The starting design was a nanobody of 113 residues, modelled against the CRISPR system Cms protein Csm2 from Cruoricaptor ignavus. Nothing here was measured: both the structures and the outcomes are computed predictions.

Target sequence: MPTMTEMANDVKTKYFSQTFDNLLKLGDSEKAKDMDIDKTFKDIEGFIEYTYATNNPNRKQESITTHQLRNVFSKIVGVKEVSELKMIRPNLAYISARQSNKKAKEFMSFVDLLIQNVNSKEQLESFKKTMEAFVAYHKFHK

Starting nanobody: EVQLVESGGGVVQPGGSLRLSCVASRIIFRPYDMAWYRQTPGNQRDWLATIIFRGSANYADSVKGRFTVSRDNAKNTVYLQMNSLRPEDTALYYCRDLGDDYWGQGTLVTVSS

The two are predicted to dock like this:
Amino acid sequence: MPTMTEMANDVKTKYFSQTFDNLLKLGDSEKAKDMDIDKTFKDIEGFIEYTYATNNPNRKQESITTHQLRNVFSKIVGVKEVSELKMIRPNLAYISARQSNKKAKEFMSFVDLLIQNVNSKEQLESFKKTMEAFVAYHKFHK
Amino acid sequence: EVQLVESGGGVVQPGGSLRLSCVASRIIFRPYDMAWYRQTPGNQRDWLATIIFRGSANYADSVKGRFTVSRDNAKNTVYLQMNSLRPEDTALYYCRDLGDDYWGQGTLVTVSS
């Protein structure tokens, strides 16, 4: 079983190799001018489609559900300070450990990696925009 | 279940080009993300590139600028165009369905004089 760090880094490599840093800049209008926003949202969409989509009806339970995604988002949306966000990490690790669903574990691990890289209020707001995009693309493909 | 068949491997001189294909068969209801990997004897498979359904791609630093991944969704096929090939590109090349984690059997690329 890969570790949370290994799962998160695998997602970063396969889906966000060129755009990972952008996920924490979306809410900063000055930094957003210098990024390829379209590619960033395409990478988000591709990752979220991976977490939901399957060509095998016998593997539907191996996909993240809207309920699981909303649970993660609800813990994050009201956070106002970076320190409050860091305090959520043990709860995310607990939730991830209880998942039998590989894609849910990968998603939780990647969210934890993003949180680890949030060190300013601007990045916190950008992280929230990224989480909003995750929810939005999941609802669209459901 | 999805079956993946790679083709297009062969022997090529340094500086040459090859185009690999990966055909997905069986019932494919939703488009899904695909990746290319390669493996040399005694080593783990190395990720090279990912292409999502809508065509956006990500590349490993070792191949960026030399390799291009593309797809033809009507044919359920993903391609890897390999240019400026080097002897260190000699490997068994695999495609992988990231969504349901299926692998092909691989196609051999040998780059030598």

Residues are numbered sequentially along each chain, not by an antibody scheme. The nanobody's CDR2 loop lay along a charged target helix carrying Lys39, Lys42, Asp43, Glu45 and Glu49. Target Lys14 and Tyr15 formed a second patch, met by binder Asp33, Trp47, Thr50, Asn58 and Leu98. CDR1 and CDR3 also reached the target loop running from Ala53 to Asn55.

The first variant, with aspartate in place of Ser56 in CDR2, was predicted to bind worse. The serine had hydrogen-bonded to target Lys39 and Asp43 and rested against Lys42. An acid there would face both attraction and repulsion, in a balance that may depend on how the loop sits. This variant could not be placed reliably on the target, so its contacts were unknown.

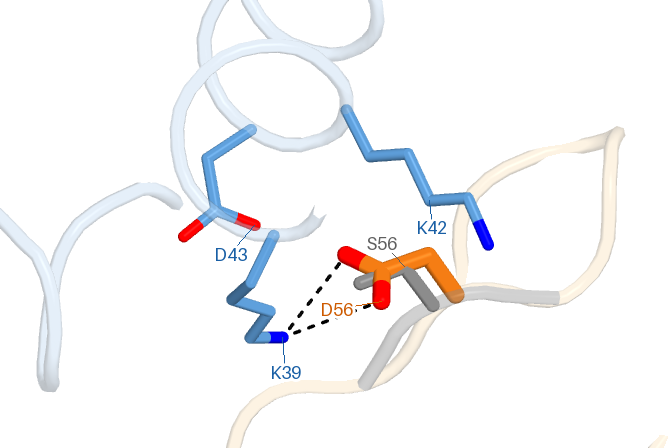
Aspartate in place of Ser56, with the old side chain gray, the new one orange, and target Lys39, Lys42 and Asp43 blue. The close-ups each come from a single predicted structure, whose polar contacts are dashed; the discussion ignores those that don't recur across predictions.

Leucine in place of Ile28 in CDR1, together with aspartate in place of Ser56, was also disfavored by the calculation. Ile28 had only grazed target Asn55. Reshaping this peripheral side chain did not rescue the aspartate, and the binding position remained uncertain.

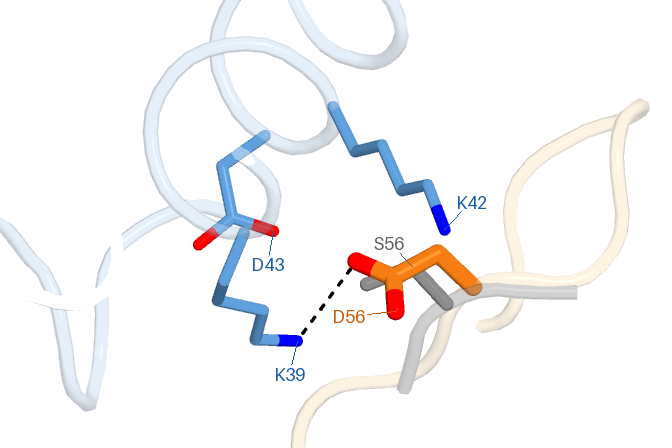
Aspartate in place of Ser56, beside target Lys39, Lys42 and Asp43.

With threonine in place of Ile28 and glutamate in place of Asn58 in CDR2, the predicted effect was strongly negative. Asn58 had hydrogen-bonded to target Ser17 and the backbone of Tyr15. Glutamate is longer and lacks the amide's hydrogen-bond donor, a plausible cost, although no dependable complex emerged and neither mutation was tested alone.

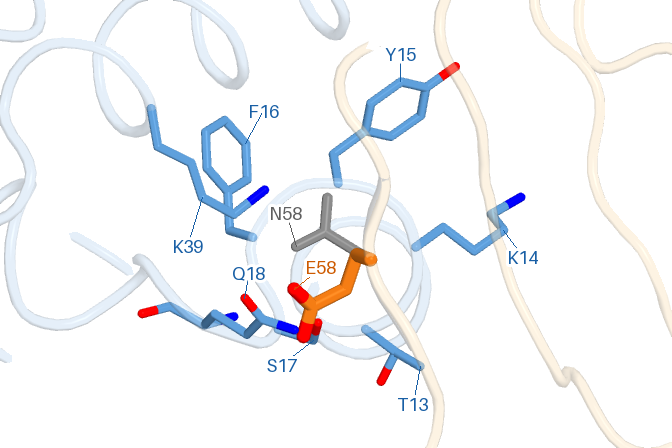
Glutamate in place of Asn58, laid onto the earlier design's pose near target Tyr15, Ser17 and Lys39.

A variant combining leucine in place of Ile28, aspartate in place of Ser56 and leucine in place of Ala57 was predicted to bind far worse. Ala57, in CDR2, had bonded to target Lys39 through its backbone, which leucine could do too. Without a trustworthy arrangement, the contacts did not explain the size of the loss.

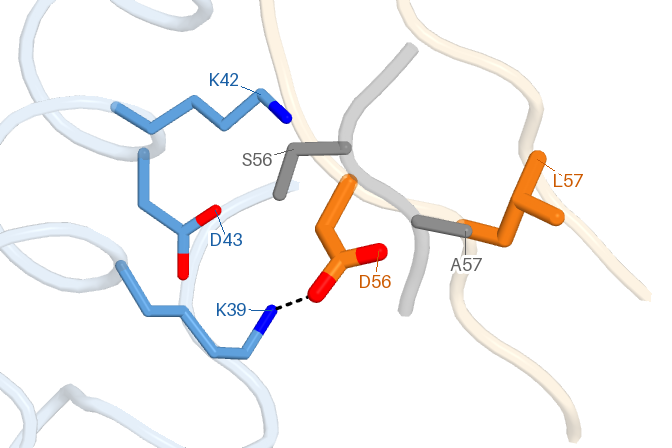
Aspartate in place of Ser56 and leucine in place of Ala57, with target Lys39, Lys42 and Asp43.

Threonine in place of Ile28 with valine in place of Leu98 was predicted to be deleterious. From CDR3, Leu98 had nestled against target Lys14, Tyr15 and Tyr50. The shorter valine may have reached them less well, but the variant's placement was unresolved and the threonine could share the blame.

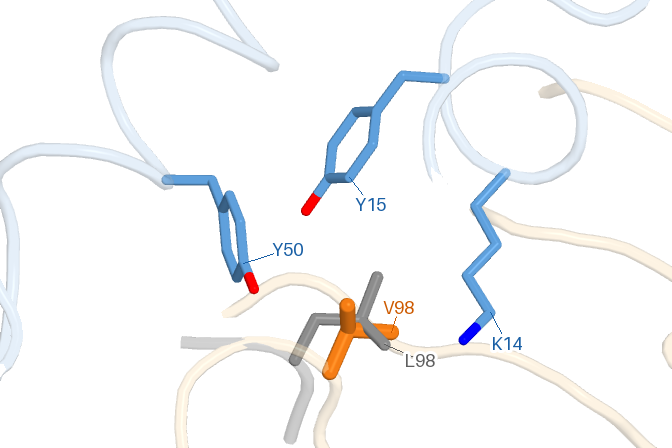
Valine in place of Leu98, with target Lys14, Tyr15 and Tyr50.

The calculation strongly disfavored tyrosine in place of Asp100 in CDR3. The aspartate had lain against target Thr54, hydrogen-bonding to it and to the backbone of Asn55. No convincing complex was found for the variant, perhaps because a bulky ring cannot reproduce those close polar bonds.

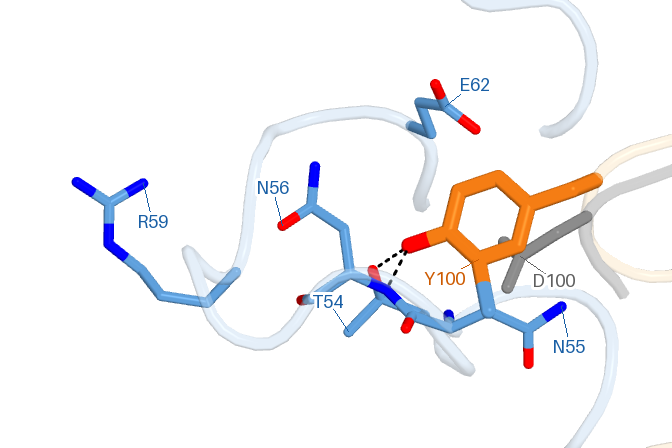
Tyrosine in place of Asp100, near target Thr54, Asn55 and Arg59.

Lysine in place of Arg54 in CDR2 was predicted to be roughly neutral, and the starting design remained the current lead. Arginine had formed salt bridges with target Glu45 and Glu49, whereas lysine kept only the Glu45 pairing. Elsewhere, binder Asn58 gained a hydrogen bond to target Asp43, and binder Leu98 left target Tyr50. A positive charge near Glu45 seemed to be enough.

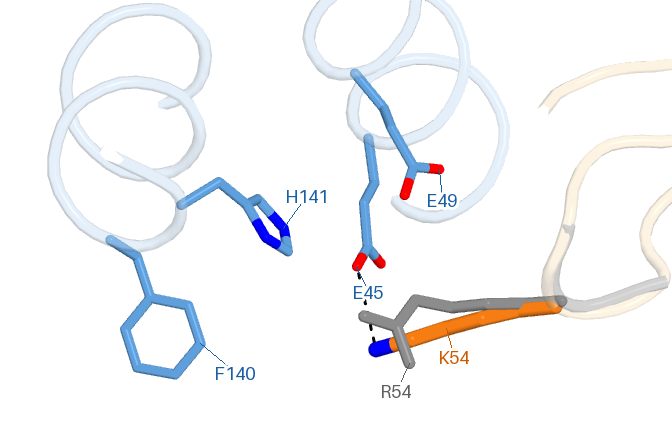
Lysine in place of Arg54, with target Glu45, Glu49 and His141.

Next came aspartate in place of Tyr32, lysine in place of Arg54 and glutamine in place of Leu98, a set predicted to bind much worse. Tyr32, in CDR1, had made no consistent target contact, and the lysine had been tolerated alone. A polar amide may have spoiled the packing at position 98, or the new acid may have disturbed CDR1; the model was too uncertain to tell.

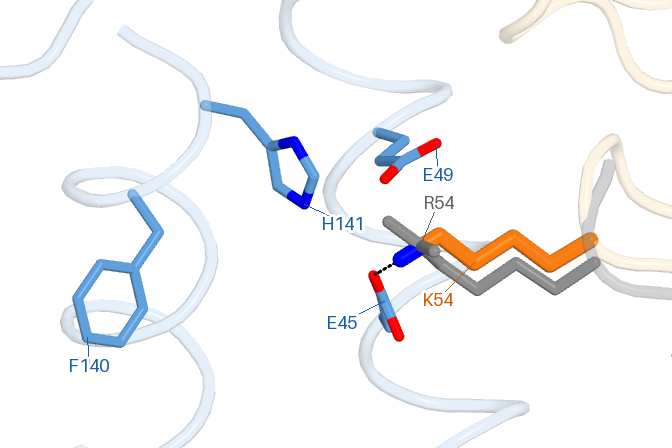
Lysine in place of Arg54, near target Glu45, Glu49, Phe140 and His141.

Aspartate in place of Gly99 in CDR3 had a large negative predicted effect. The glycine backbone had hydrogen-bonded to target Lys103. An acid might seem a good partner for that lysine, but the variant had no well-defined placement. The loop may have needed glycine's small size or its unusual backbone freedom.

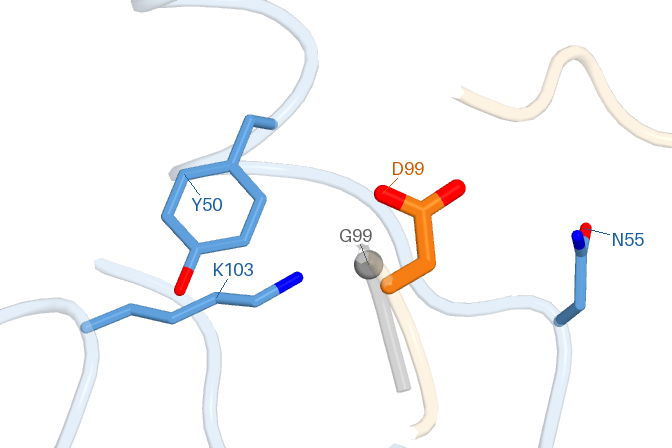
Aspartate in place of Gly99, with target Tyr50, Asn55 and Lys103.

A CDR2 variant with threonine in place of Ile52, arginine in place of Phe53 and leucine in place of Ala57 was predicted to bind better, and became the current lead. Where phenylalanine had merely brushed target Glu49, arginine lay against it and formed a salt bridge. Thr52 still met target Tyr15 and Gly46, though not Lys42, and Leu57 kept the backbone bond to target Lys39. The new charge pair was an appealing explanation, but no variant isolated it.

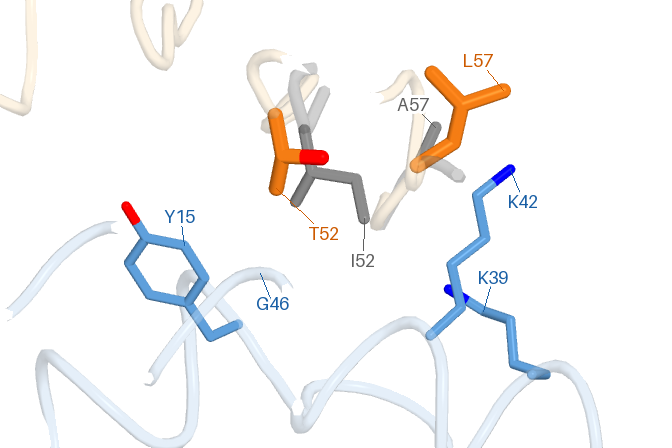
Threonine in place of Ile52 and leucine in place of Ala57, with target Tyr15, Lys39, Lys42 and Gly46.

On this lead, isoleucine in place of both Phe29 and Thr52 was disfavored. In CDR1, Phe29 had touched target Asn55 and Pro57 and made a backbone hydrogen bond to Asn55; isoleucine kept only the Asn55 packing. Position 52 retained its partners, but binder Trp47 lost target Lys14, and binder Asn58 lost its bond to the target's Tyr15 backbone. The cost may have been spread across the interface.

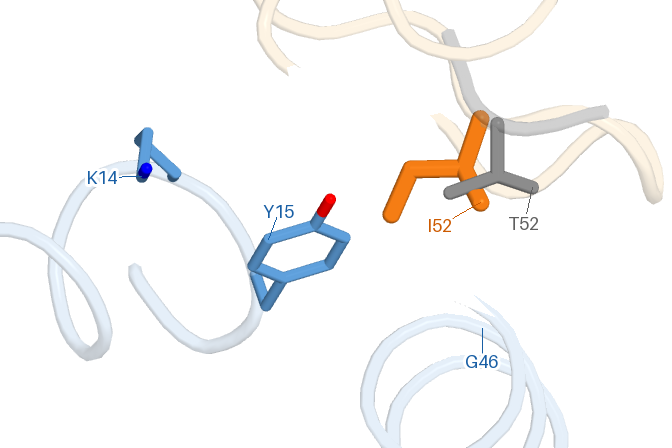
Isoleucine in place of Thr52, with target Lys14, Tyr15 and Gly46.

Threonine in place of both Asp33 and Asn58, plus phenylalanine in place of Tyr59, was predicted to be highly deleterious. In CDR1, position 33 stayed against target Tyr15 but lost its hydrogen bond. In CDR2, Thr58 touched only target Lys14, giving up bonds to Tyr15, Ser17, Lys39 and Asp43, while position 59 lost its backbone bond to target Gln18. Dismantling this polar network probably contributed.

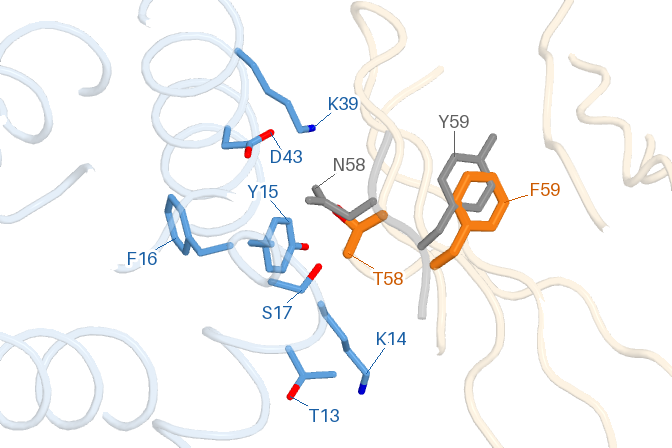
Threonine in place of Asn58 and phenylalanine in place of Tyr59, near target Lys14, Tyr15, Ser17 and Asp43.

The predicted effect of valine in place of Asp33 with tyrosine in place of Asn58 was also sharply negative. The new contacts could not be read with confidence. Every variant replacing Asn58 had fared badly, suggesting that its compact amide suited the target backbone, though other mutations had always come along.

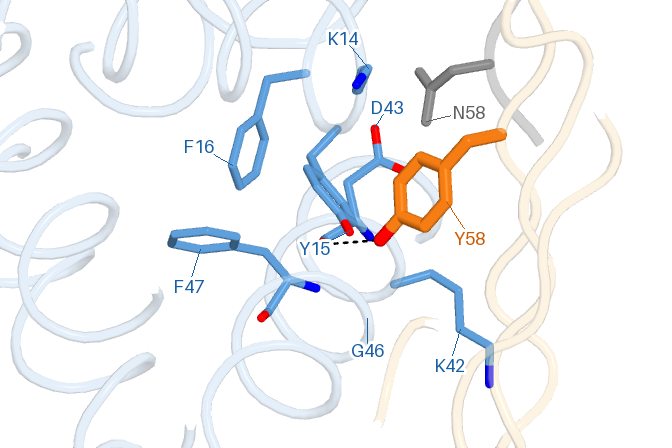
Tyrosine in place of Asn58, near target Tyr15, Phe16, Lys42 and Asp43.

Alanine in place of Asp33, on its own, was favored by the calculation and carried forward. It gave up the hydrogen bond to target Tyr15 and scarcely reached that ring, while binder Tyr32 settled against target Ala53 and Thr54. Shielding a charge from water is costly, so a small neutral side chain may have suited this spot better. The result also suggested that losing the Asp33 bond had not driven the preceding setbacks.

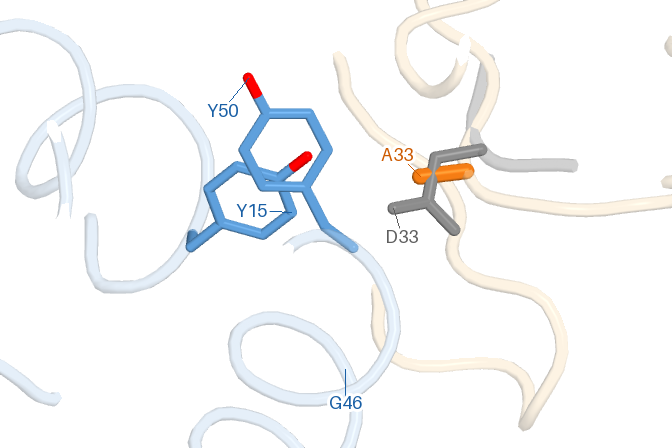
Alanine in place of Asp33, with target Tyr15, Gly46 and Tyr50.

A variant with phenylalanine in place of Arg53, lysine in place of Arg54 and alanine in place of Leu57 was predicted to bind worse than the current lead. Position 53 lost its salt bridge to target Glu49. Lys54 still paired with target Glu45 but dropped arginine's contacts with His141, and CDR3 lost bonds to target Lys102 and Lys103. This fitted a useful role for Arg53 without proving it.

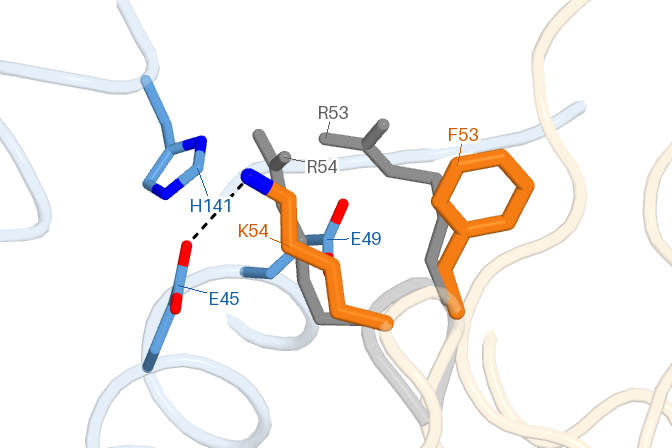
Lysine in place of Arg54 and phenylalanine in place of Arg53, with target Glu45, Glu49 and His141.

Phenylalanine in place of Arg26, leucine in place of Ala33 and methionine in place of Thr52 were together heavily disfavored. Arg26, in CDR1, had no regular partner, while Ala33 and Thr52 both sat by target Tyr15. Enlarging both may have crowded that ring, although there was no reliable structure to confirm it.

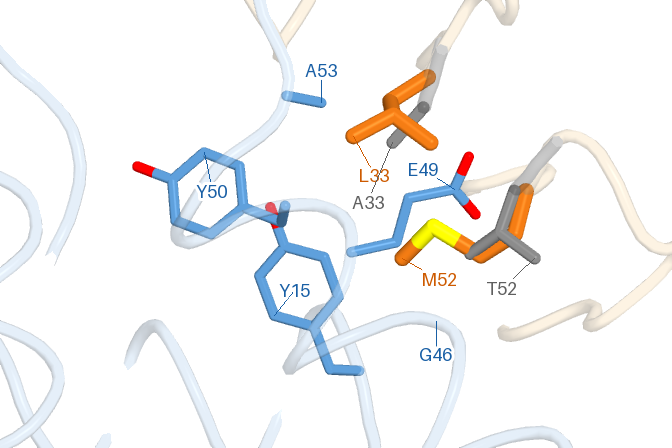
Methionine in place of Thr52 and leucine in place of Ala33, near target Tyr15, Gly46 and Glu49.

Threonine in place of Tyr32 with aspartate in place of Ser56 was predicted to be beneficial, and both mutations were kept. Tyr32 had leaned on target Glu49, Ala53, Thr54 and Asn55, whereas threonine only skimmed Ala53 and Asn55. Asp56 traded serine's hydrogen bond to target Asp43 for a salt bridge with Lys39, while staying close to Asp43's like charge. Binder Asn58 also regained its bond to that target acid. The same aspartate had been disfavored in the starting design, so its value probably depended on Thr32 or the mutations already adopted.

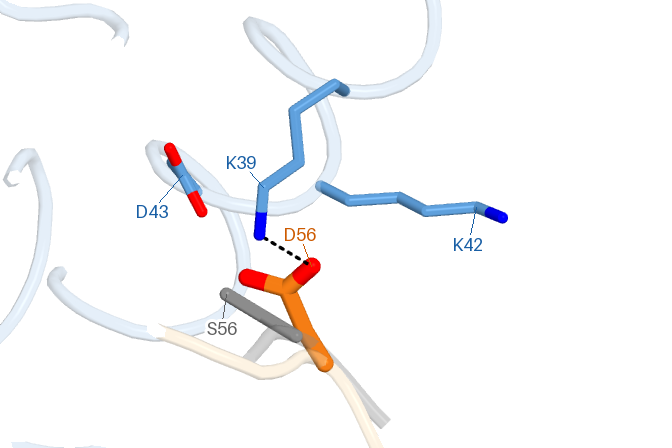
Aspartate in place of Ser56, with target Lys39, Lys42 and Asp43.

Tyrosine in place of Asp100, now tried on the current lead, was predicted to bind worse. The ring rested on target Thr54 and Arg59, and the backbone bond to Arg59 survived, but the hydrogen bonds to Thr54 and Asn55 disappeared. Added packing apparently did not repay that loss.

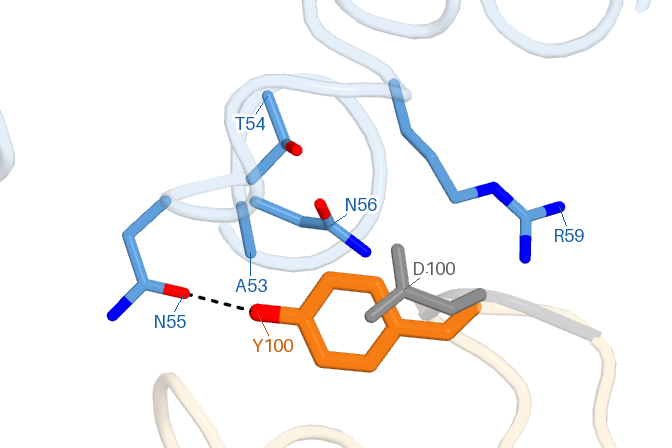
Tyrosine in place of Asp100, with target Thr54, Asn55 and Arg59.

The best design overall therefore carried Thr32, Ala33, Thr52, Arg53, Asp56 and Leu57. It was predicted to bind far better than the starting nanobody, with a confidently modelled interface.

Final sequence: EVQLVESGGGVVQPGGSLRLSCVASRIIFRPTAMAWYRQTPGNQRDWLATITRRGDLNYADSVKGRFTVSRDNAKNTVYLQMNSLRPEDTALYYCRDLGDDYWGQGTLVTVSS

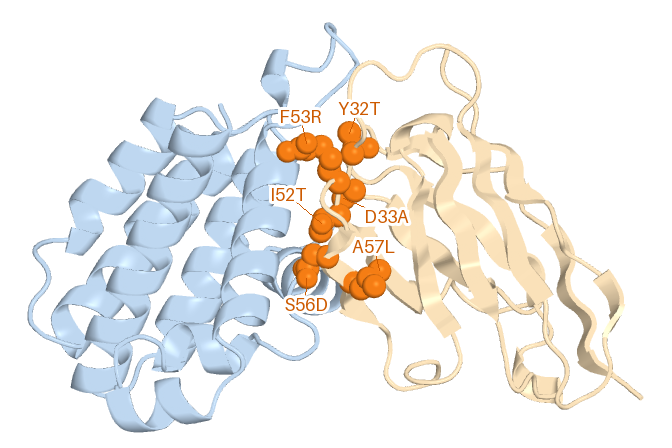
The whole final complex, with the target pale blue, the binder pale orange and side chains that differ from the start as orange spheres.

Against this face of Csm2, the predictions favored a CDR2 that matched the charges of the target helix: arginine at binder position 53 for target Glu49, a positive side chain at 54 for target Glu45 and, only in the later setting, aspartate at 56 for target Lys39. Around target Lys14 and Tyr15, they favored small neutral residues at binder positions 33 and 52, alongside the retained packing of Trp47 and Leu98 and the hydrogen bonds of Thr50 and Asn58. In CDR3, they preferred glycine at 99 and a short hydrogen-bonding acid at 100.

The clearest things to avoid were aspartate at binder position 99 and tyrosine at 100, each disfavored alone. Replacing Asn58 or Leu98, or putting larger hydrophobic residues at 33 and 52, also looked unfavorable in the calculations, though that evidence came only from combined mutations.